The starting design was an antibody Fv directed against ATP-dependent DNA helicase II from Actinomycetota, possibly just one domain of that protein.

Target sequence: MKPRASGQRRVIPGSPFNVPDPGPGESYDIDDQVVHDRHGLGRVIEKTGDHEVVVNFGSTCRRIPLPSTKLTKL

Starting design: VH: QVQLVQSGAEVKKPGSSVKVSCKASGYNFTDSAMHWVRQAPGQGLEWMGWIFPGFDLTQYNEKFKGRVTITADKSTSTAYMELSSLRSEDTAVYYCARRDNYRYYWGQGTTVTVSS VL: DIQMTQSPSSLSASVGDRVTITCKASQNVDDYFAWYQQKPGKAPKSLISSANRLQSGVPSRFSGSGSGTDFTLTISSLQPEDFATYFCQQDYDLRLTFGQGTKVEIK

Co-folded model of the target and the binder:
Amino acid sequence: MKPRASGQRRVIPGSPFNVPDPGPGESYDIDDQVVHDRHGLGRVIEKTGDHEVVVNFGSTCRRIPLPSTKLTKL
Amino acid sequence: QVQLVQSGAEVKKPGSSVKVSCKASGYNFTDSAMHWVRQAPGQGLEWMGWIFPGFDLTQYNEKFKGRVTITADKSTSTAYMELSSLRSEDTAVYYCARRDNYRYYWGQGTTVTVSS
Amino acid sequence: DIQMTQSPSSLSASVGDRVTITCKASQNVDDYFAWYQQKPGKAPKSLISSANRLQSGVPSRFSGSGSGTDFTLTISSLQPEDFATYFCQQDYDLRLTFGQGTKVEIK
Repeated sequence: MKPRASGQRRVIPGSPFNVPDPGPGESYDIDDQVVHDRHGLGRVIEKTGDHEVVVNFGSTCRRIPLPSTKLTKL
Repeated sequence: QVQLVQSGAEVKKPGSSVKVSCKASGYNFTDSAMHWVRQAPGQGLEWMGWIFPGFDLTQYNEKFKGRVTITADKSTSTAYMELSSLRSEDTAVYYCARRDNYRYYWGQGTTVTVSS
Repeated sequence: DIQMTQSPSSLSASVGDRVTITCKASQNVDDYFAWYQQKPGKAPKSLISSANRLQSGVPSRFSGSGSGTDFTLTISSLQPEDFATYFCQQDYDLRLTFGQGTKVEIK
């Protein structure tokens, strides 16, 4: 069985600049608790496809595009 | 397949209340917000508020905050909007609307006529 | 609240004309922006979402452009069935606001 193809080679033998594979984007479900780097603790209240969540941070509700480096699932 | 079916037209006297229903089908009712929007004759659209039924969480347009109550019954997948202390300027078509992915699905509208 | 200002409030055009309607938001709404068509006695119909995403079943003569504060709806070749009122909408902060509408009349 042949290995999968092309486009994901990130290791160059001998190179000091190898870049780690990006991890899969965080998956969120409605009712998950989350922490946003700027807005703090929140709860996912809506999911719009795989591209966005709405999070209730208490004083505000915010649309957060996905994937987000600022949002962490607890 | 998403359907929002609203209650029938109402004629009301000033000072009374009206409660409009919006029965949802074709999606998981608790997974998205339900908005209420009205349109007076010859006028634009005016947002009244929303509910997230899974959390019983609401937000209102300040213009209506003292007079509007939005509720939901999860067992029947039905949202309600009640407007109290009716005035003649509350004569309008009232819509429920639900956001899914990149668009809104609208109910057929409920005409409320407030006449003295 | 975020105010949405449409221009023009009405216009008359002939079948086949290119029609352009603009909408300006009072503050940045990114691409959380939509265009609707409404015919008398009907609920609004979604045309464009996310500023430029054509909705299923909407003819390709409709297109949207812009981001941030300035948005445009274009009808490349006006058809008789396009007689309607058009509204812009933002949902940046989940508190919906709408433009006042643009009535398009066919000459």

The Fv sat mainly on the target's strands. Heavy F52 and F55 covered target I45, heavy R99 paired with target E46 and E52, and light Y32, D91 and L94 gathered around target R63. Residues are numbered sequentially along each chain, not by an antibody scheme.

All structures and binding outcomes here come from modeling, not measurement. Each design was compared with the template, the best design up to that point.

## Design 1: heavy F52L and R99Y

Heavy F52 rested on target I45 and E46, while heavy R99 formed salt bridges with target E46 and E52. With F52L and R99Y, the design was predicted to bind far worse, and no reliable pose emerged. This interface may have depended on those charge pairs, though the mutations were not separated.

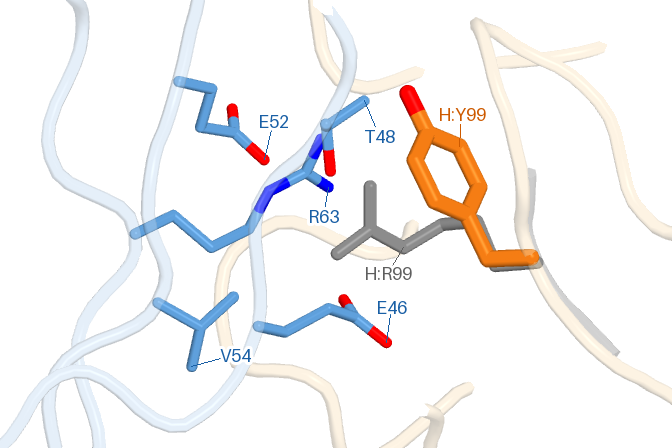
Heavy R99Y overlaid on the template's pose, with the old side chain gray, the new one orange and target residues, including E46, E52 and R63, blue. Only one of the repeated predictions is pictured each time, with dashes for its possible hydrogen bonds; some don't hold up in repeat predictions, and the text doesn't count them.

## Design 2: heavy D100H and light Y92E

Heavy D100 had no lasting target contact, and light Y92 only grazed target R63. Combining D100H with Y92E outperformed the starting design in silico, and this became the template. The pose shifted: light E92 gained a salt bridge to target R62 and a backbone hydrogen bond with target R63. Heavy H100 stayed clear of the target, so the new charge pair was the likelier, though unproven, cause.

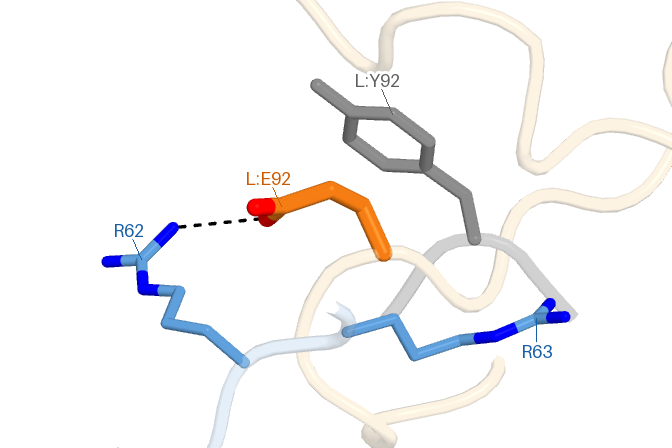
Light Y92E beside target R62 and R63.

## Design 3: heavy R99Q and light E92D

Heavy R99Q replaced the partner of target E46, and light E92D shortened the partner of target R62. Together they were predicted to weaken binding greatly, leaving the pose uncertain. Glutamine cannot form a salt bridge and aspartate has less reach, so both charge pairs may have suffered.

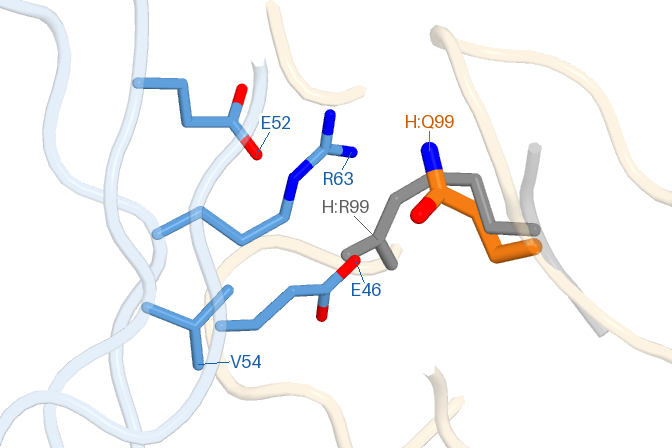
Heavy R99Q overlaid on the template's pose, with target E46, E52 and R63.

## Design 4: light D91Q

Light D91 formed a salt bridge with target R63. The neutral replacement D91Q was predicted to boost binding and was carried forward. Light Q91 hydrogen-bonded to that arginine instead. Light D93 gained a salt bridge to target R62, light L94 a backbone hydrogen bond with target C61, and light Y32 a hydrogen bond to target E52. Giving up one charge pair apparently let the whole CDR-L3 loop settle better.

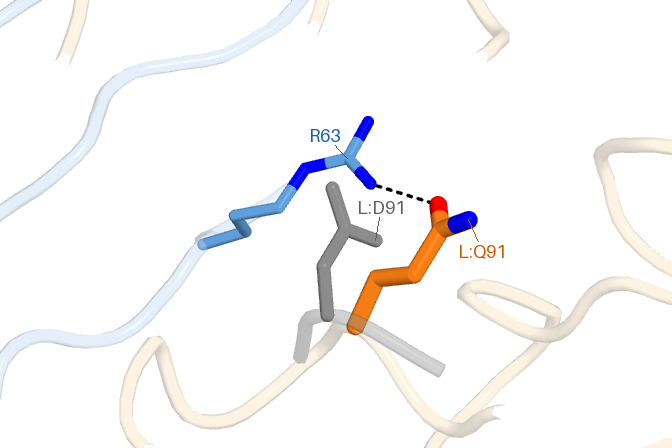
Light D91Q beside target R63.

## Design 5: heavy S32Y and light R95K

Heavy S32 brushed target E46, and light R95 lay near the like-charged target R62. The design carrying S32Y and R95K underperformed in silico. Heavy Y32 leaned on target E46 and light K95 made no stable contact. The pose also moved, and heavy R99 lost its salt bridge to target E46, perhaps outweighing any relief of repulsion.

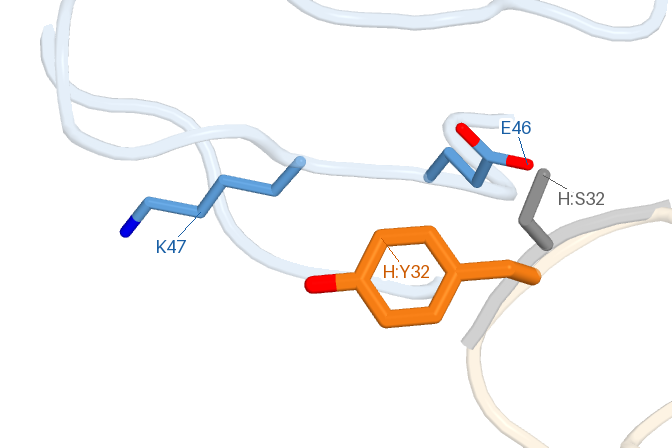
Heavy S32Y near target E46 and K47.

## Design 6: heavy F52L and R99Y

Heavy F52L and R99Y were tried on the current template, where F52 still covered target I45 and E46, and R99 paired with target E46 and E52 beside target R63. They were predicted to strengthen binding, giving a new template. Heavy L52 kept the old contacts, heavy Y99 lay against target R63 without repelling it, and heavy Y104 gained a hydrogen bond to it. The contrast with design 1 suggested that the remodeled CDR-L3 had made the salt bridges of heavy R99 dispensable.

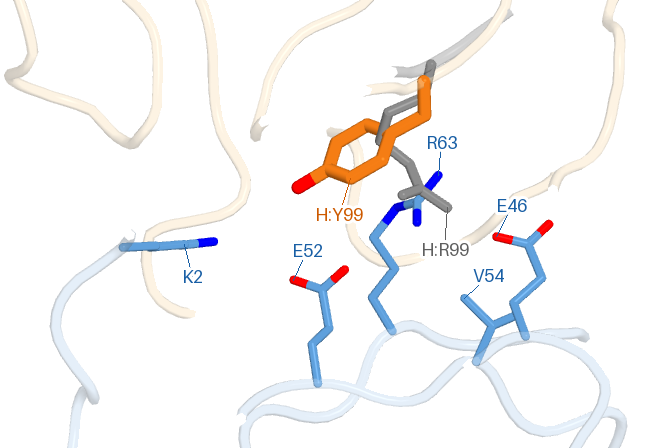
Heavy R99Y among target E46, E52 and R63.

## Design 7: heavy Y102F and light L94I

Heavy Y102 touched target K2 and hydrogen-bonded to target H51. Light L94 nestled against target V54, C61 and R63. Introducing Y102F and L94I was predicted to diminish binding sharply, with no dependable pose. Either the missing hydroxyl or the differently branched side chain could have been responsible.

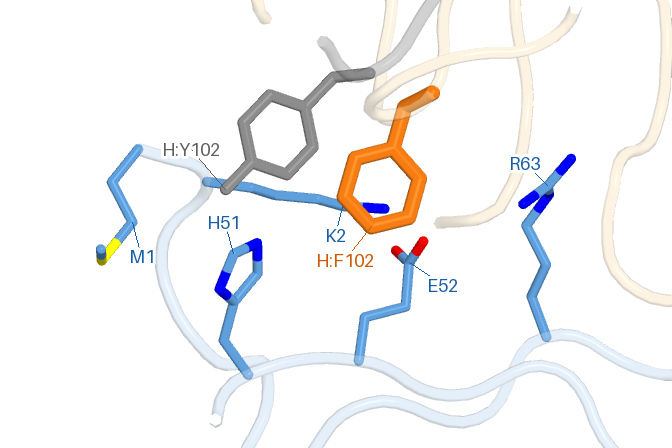
Heavy Y102F overlaid on the template's pose, with target K2, H51 and E52.

## Design 8: heavy F55Y and light S50G

Heavy F55 covered target I30, D31 and I45, whereas light S50 scarcely reached target K2. F55Y with S50G left predicted binding about the same, so the template stayed. Heavy Y55 kept its packing and added a hydrogen bond to target D31, while light G50 lost contact. The new bond may merely have replaced one to water.

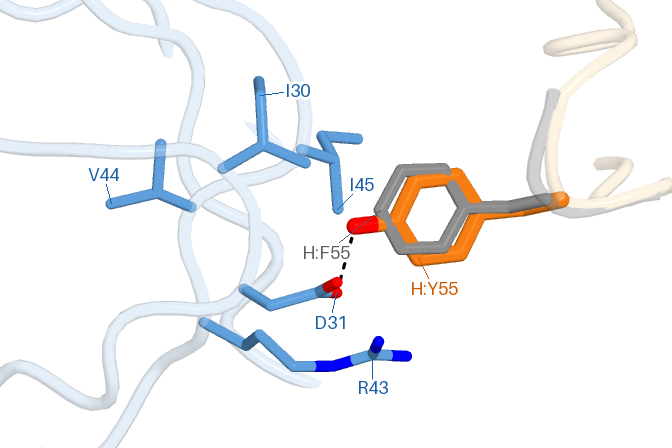
Heavy F55Y with target I30, D31 and I45.

## Design 9: light D93Y and R95I

Light D93 formed a salt bridge with target R62, and light R95 sat near that same arginine. D93Y plus R95I heavily underperformed in silico, and the complex could not be modeled with confidence. Losing the acidic partner was a plausible cause, although isoleucine might also have distorted the loop.

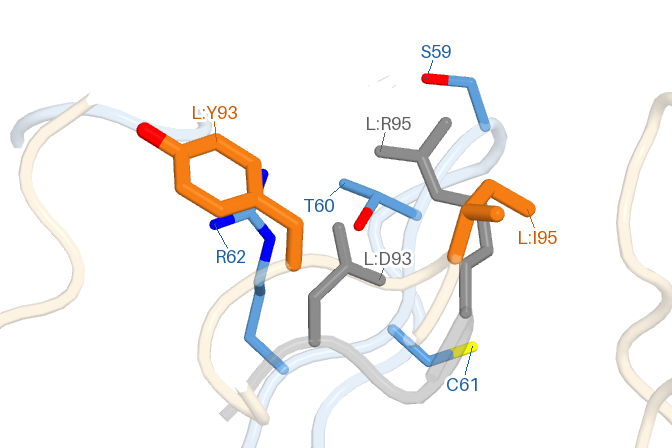
Light D93Y and R95I overlaid on the template's pose, near target C61 and R62.

## Design 10: light L94I

Light L94I was tested alone, at the residue that contacted target V54 and R63 and shared a backbone hydrogen bond with target C61. The design was predicted to bind much worse and had no reliable pose. Isoleucine branches closer to the backbone than leucine, which may have crowded this snug site. This mutation was enough to account for design 7, leaving the effect of heavy Y102F unknown.

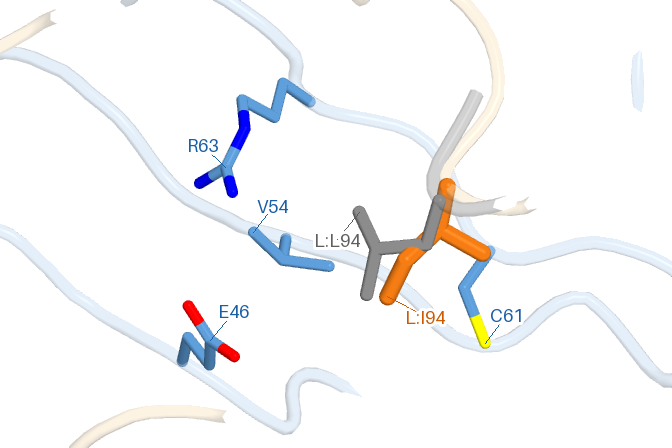
Light L94I overlaid on the template's pose, with target V54, C61 and R63.

## Design 11: heavy S32Y

Heavy S32, in slight contact with target E46, was mutated on its own. S32Y performed on a par with the template in silico and was not kept, although the tyrosine rested on target E46 and hydrogen-bonded to the backbone of target K47. This cast suspicion on light R95K in design 5, but the templates differed.

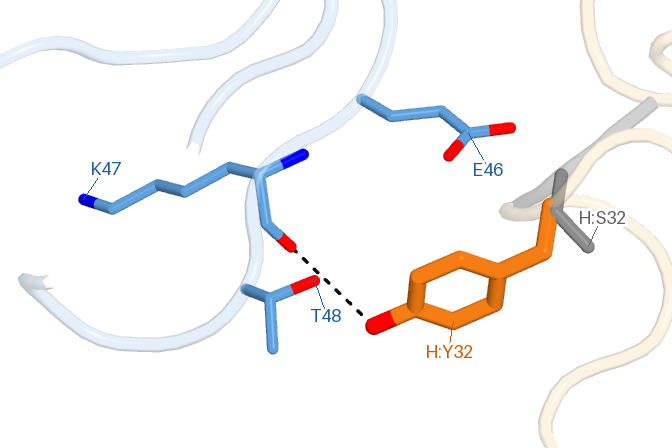
Heavy S32Y beside target E46, K47 and T48.

## Design 12: heavy D31H and light Y32H

Heavy D31 grazed target E46. Light Y32 touched target K2, R63 and P65 and hydrogen-bonded to target E52. D31H and Y32H together were predicted to weaken binding substantially. Heavy H31 remained peripheral, while light H32 kept target R63 and P65 but lost K2 and E52. The smaller ring probably could not span the site.

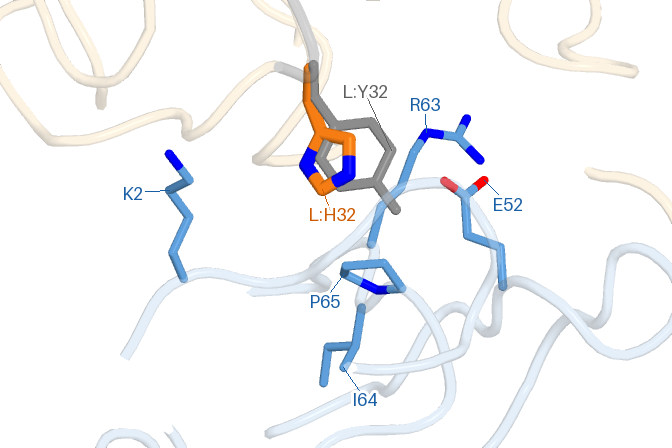
Light Y32H among target K2, E52, R63 and P65.

## Design 13: light D30Y and R53S

Light D30 just reached target P65, and light R53 brushed target M1 and K2. With D30Y and R53S, predicted binding was essentially unchanged and the template stood. Light Y30 settled against target P65 and light S53 lost contact, suggesting that these rim positions mattered little or that their effects canceled.

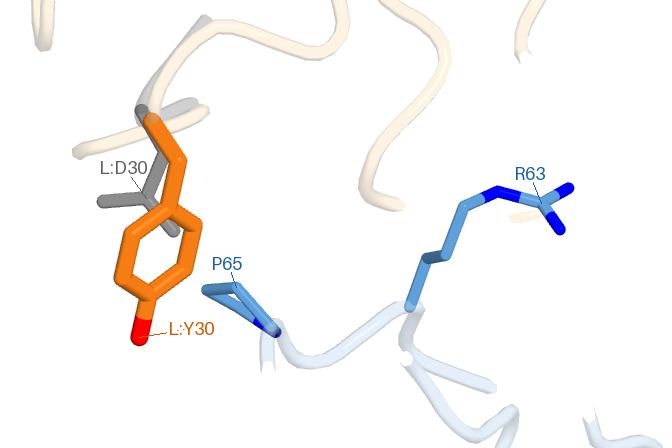
Light D30Y near target R63 and P65.

## Design 14: heavy Y99I and light D30E

Heavy Y99 lay against target R63, and light D30 skimmed target P65. Y99I with D30E was predicted to diminish binding. Heavy I99 hardly reached target R63, heavy Y104 lost its hydrogen bond to that arginine, and light E30 made no lasting contact. Isoleucine was probably too short to support the arginine, though its effect was not isolated.

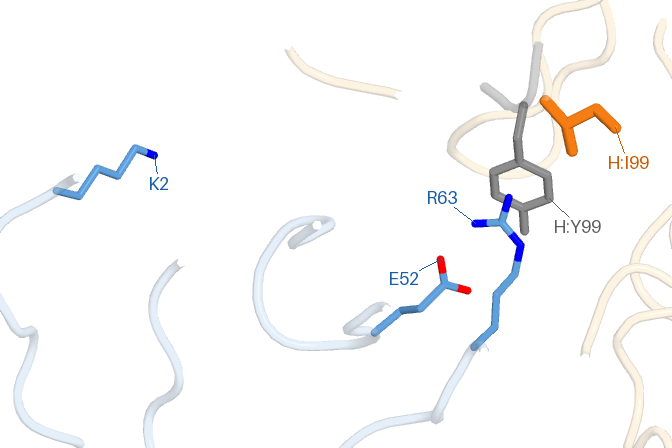
Heavy Y99I with target K2, E52 and R63.

## Design 15: heavy F55N and Y99R

Heavy F55N replaced the ring over target I30, D31 and I45, and heavy Y99R restored arginine where tyrosine had flanked target R63. The design matched the template in silico without replacing it. Heavy N55 lost contact, while heavy R99 lay against target R63 and paired with target E52. The salt bridge may have offset the lost packing, or neither may have mattered much.

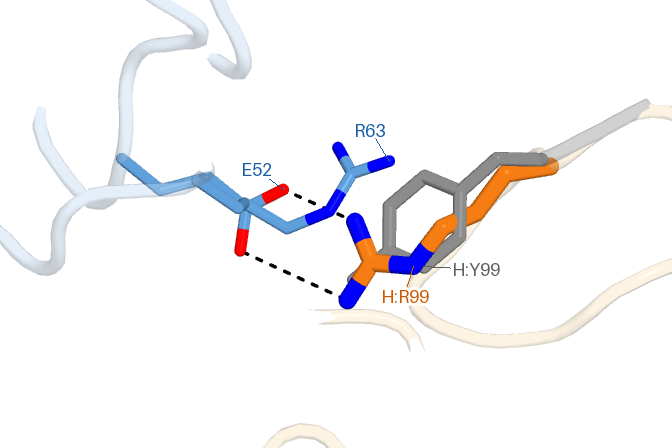
Heavy Y99R beside target E52 and R63, with the template overlaid on the new pose.

## Design 16: heavy L52F and light Y32G

Heavy L52 rested on target I45 and E46, and light Y32 spanned target K2, E52, R63 and P65. L52F combined with Y32G was predicted to bind far worse. Heavy F52 kept the same partners, but light G32 lost all of its own and the pose shifted. As in design 12, removing this tyrosine was the likelier cause.

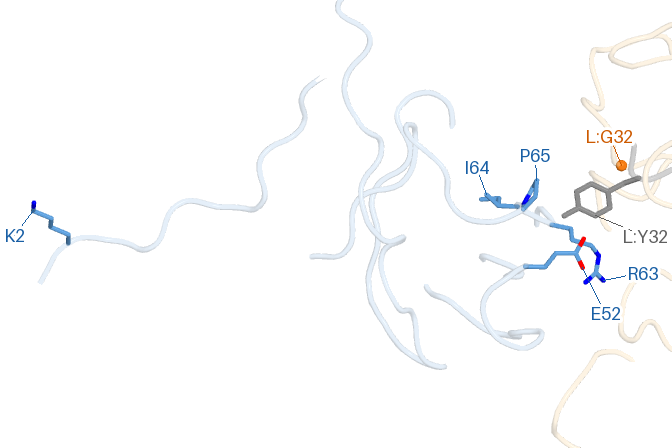
Light Y32G with target K2, E52, R63 and P65.

## Design 17: heavy Y102R and light L94H

Heavy Y102 contacted target K2 and H51, while light L94 fitted against target V54, C61 and R63. The Y102R and L94H design underperformed by a wide margin in silico. Heavy R102 traded its contacts for a salt bridge to target E52. Light H94 hydrogen-bonded to target E46 but no longer touched target R63. The new polar bonds apparently could not replace the original fit.

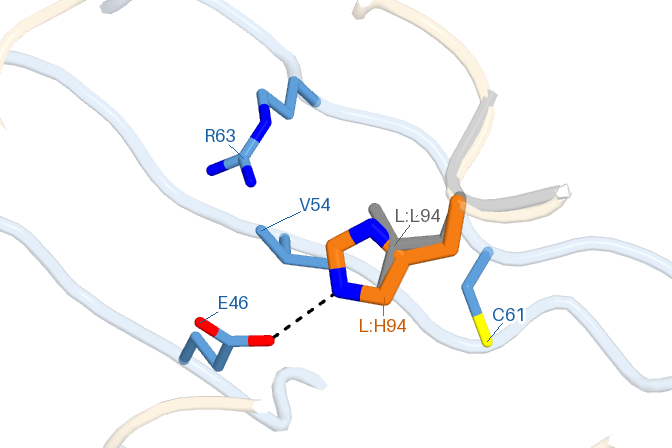
Light L94H among target E46, V54, C61 and R63.

## Design 18: light S50Y

Light S50 lay at the fringe of the interface, brushing target K2. S50Y was predicted to bind about as well as the template and was not adopted. The tyrosine only grazed target P65, so its bulk seemed to find little use.

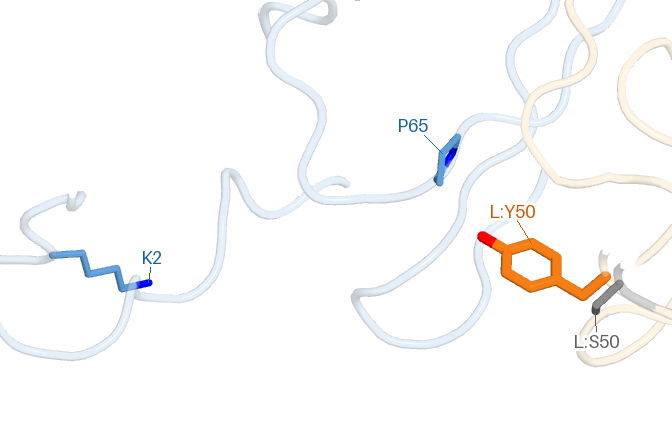
Light S50Y near target K2 and P65.

## What the predictions favored

Design 6 was the best overall, carrying heavy F52L, R99Y and D100H with light D91Q and Y92E. It had a confidently modeled interface and was predicted to bind far better than the starting design.

Final design: VH: QVQLVQSGAEVKKPGSSVKVSCKASGYNFTDSAMHWVRQAPGQGLEWMGWILPGFDLTQYNEKFKGRVTITADKSTSTAYMELSSLRSEDTAVYYCARYHNYRYYWGQGTTVTVSS VL: DIQMTQSPSSLSASVGDRVTITCKASQNVDDYFAWYQQKPGKAPKSLISSANRLQSGVPSRFSGSGSGTDFTLTISSLQPEDFATYFCQQQEDLRLTFGQGTKVEIK

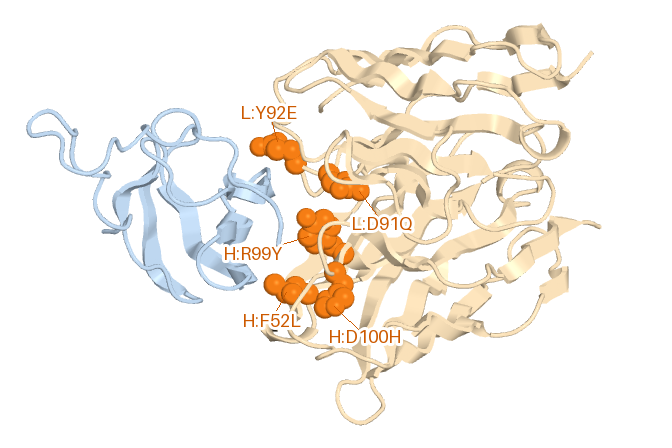
The final complex, with the target pale blue, the binder pale orange and the side chains that differ from the start as orange spheres.

The predictions favored a binder built around target C61, R62 and R63. Acidic side chains at light 92 and 93 met target R62, while backbone hydrogen bonds held CDR-L3 along the strand. At light 91, neutral glutamine was preferred to aspartate, and at light 94, leucine suited the patch around target V54. Tyrosine at light 32 bridged target E52, R63 and P65. Heavy 99 appeared to need a side chain long enough to flank target R63, either tyrosine or arginine. Heavy L52 covered target I45, and heavy Y102 met target K2 and H51, though neither was tested alone.

The clearest mutation to avoid was light L94I. The predictions also disfavored designs that shrank light Y32, replaced heavy Y102, or altered light E92 or D93, although these changes always came with a second mutation. Extra bulk or hydrogen bonds at the rim, at heavy 32 and 55 or light 30 and 50, brought no predicted gain.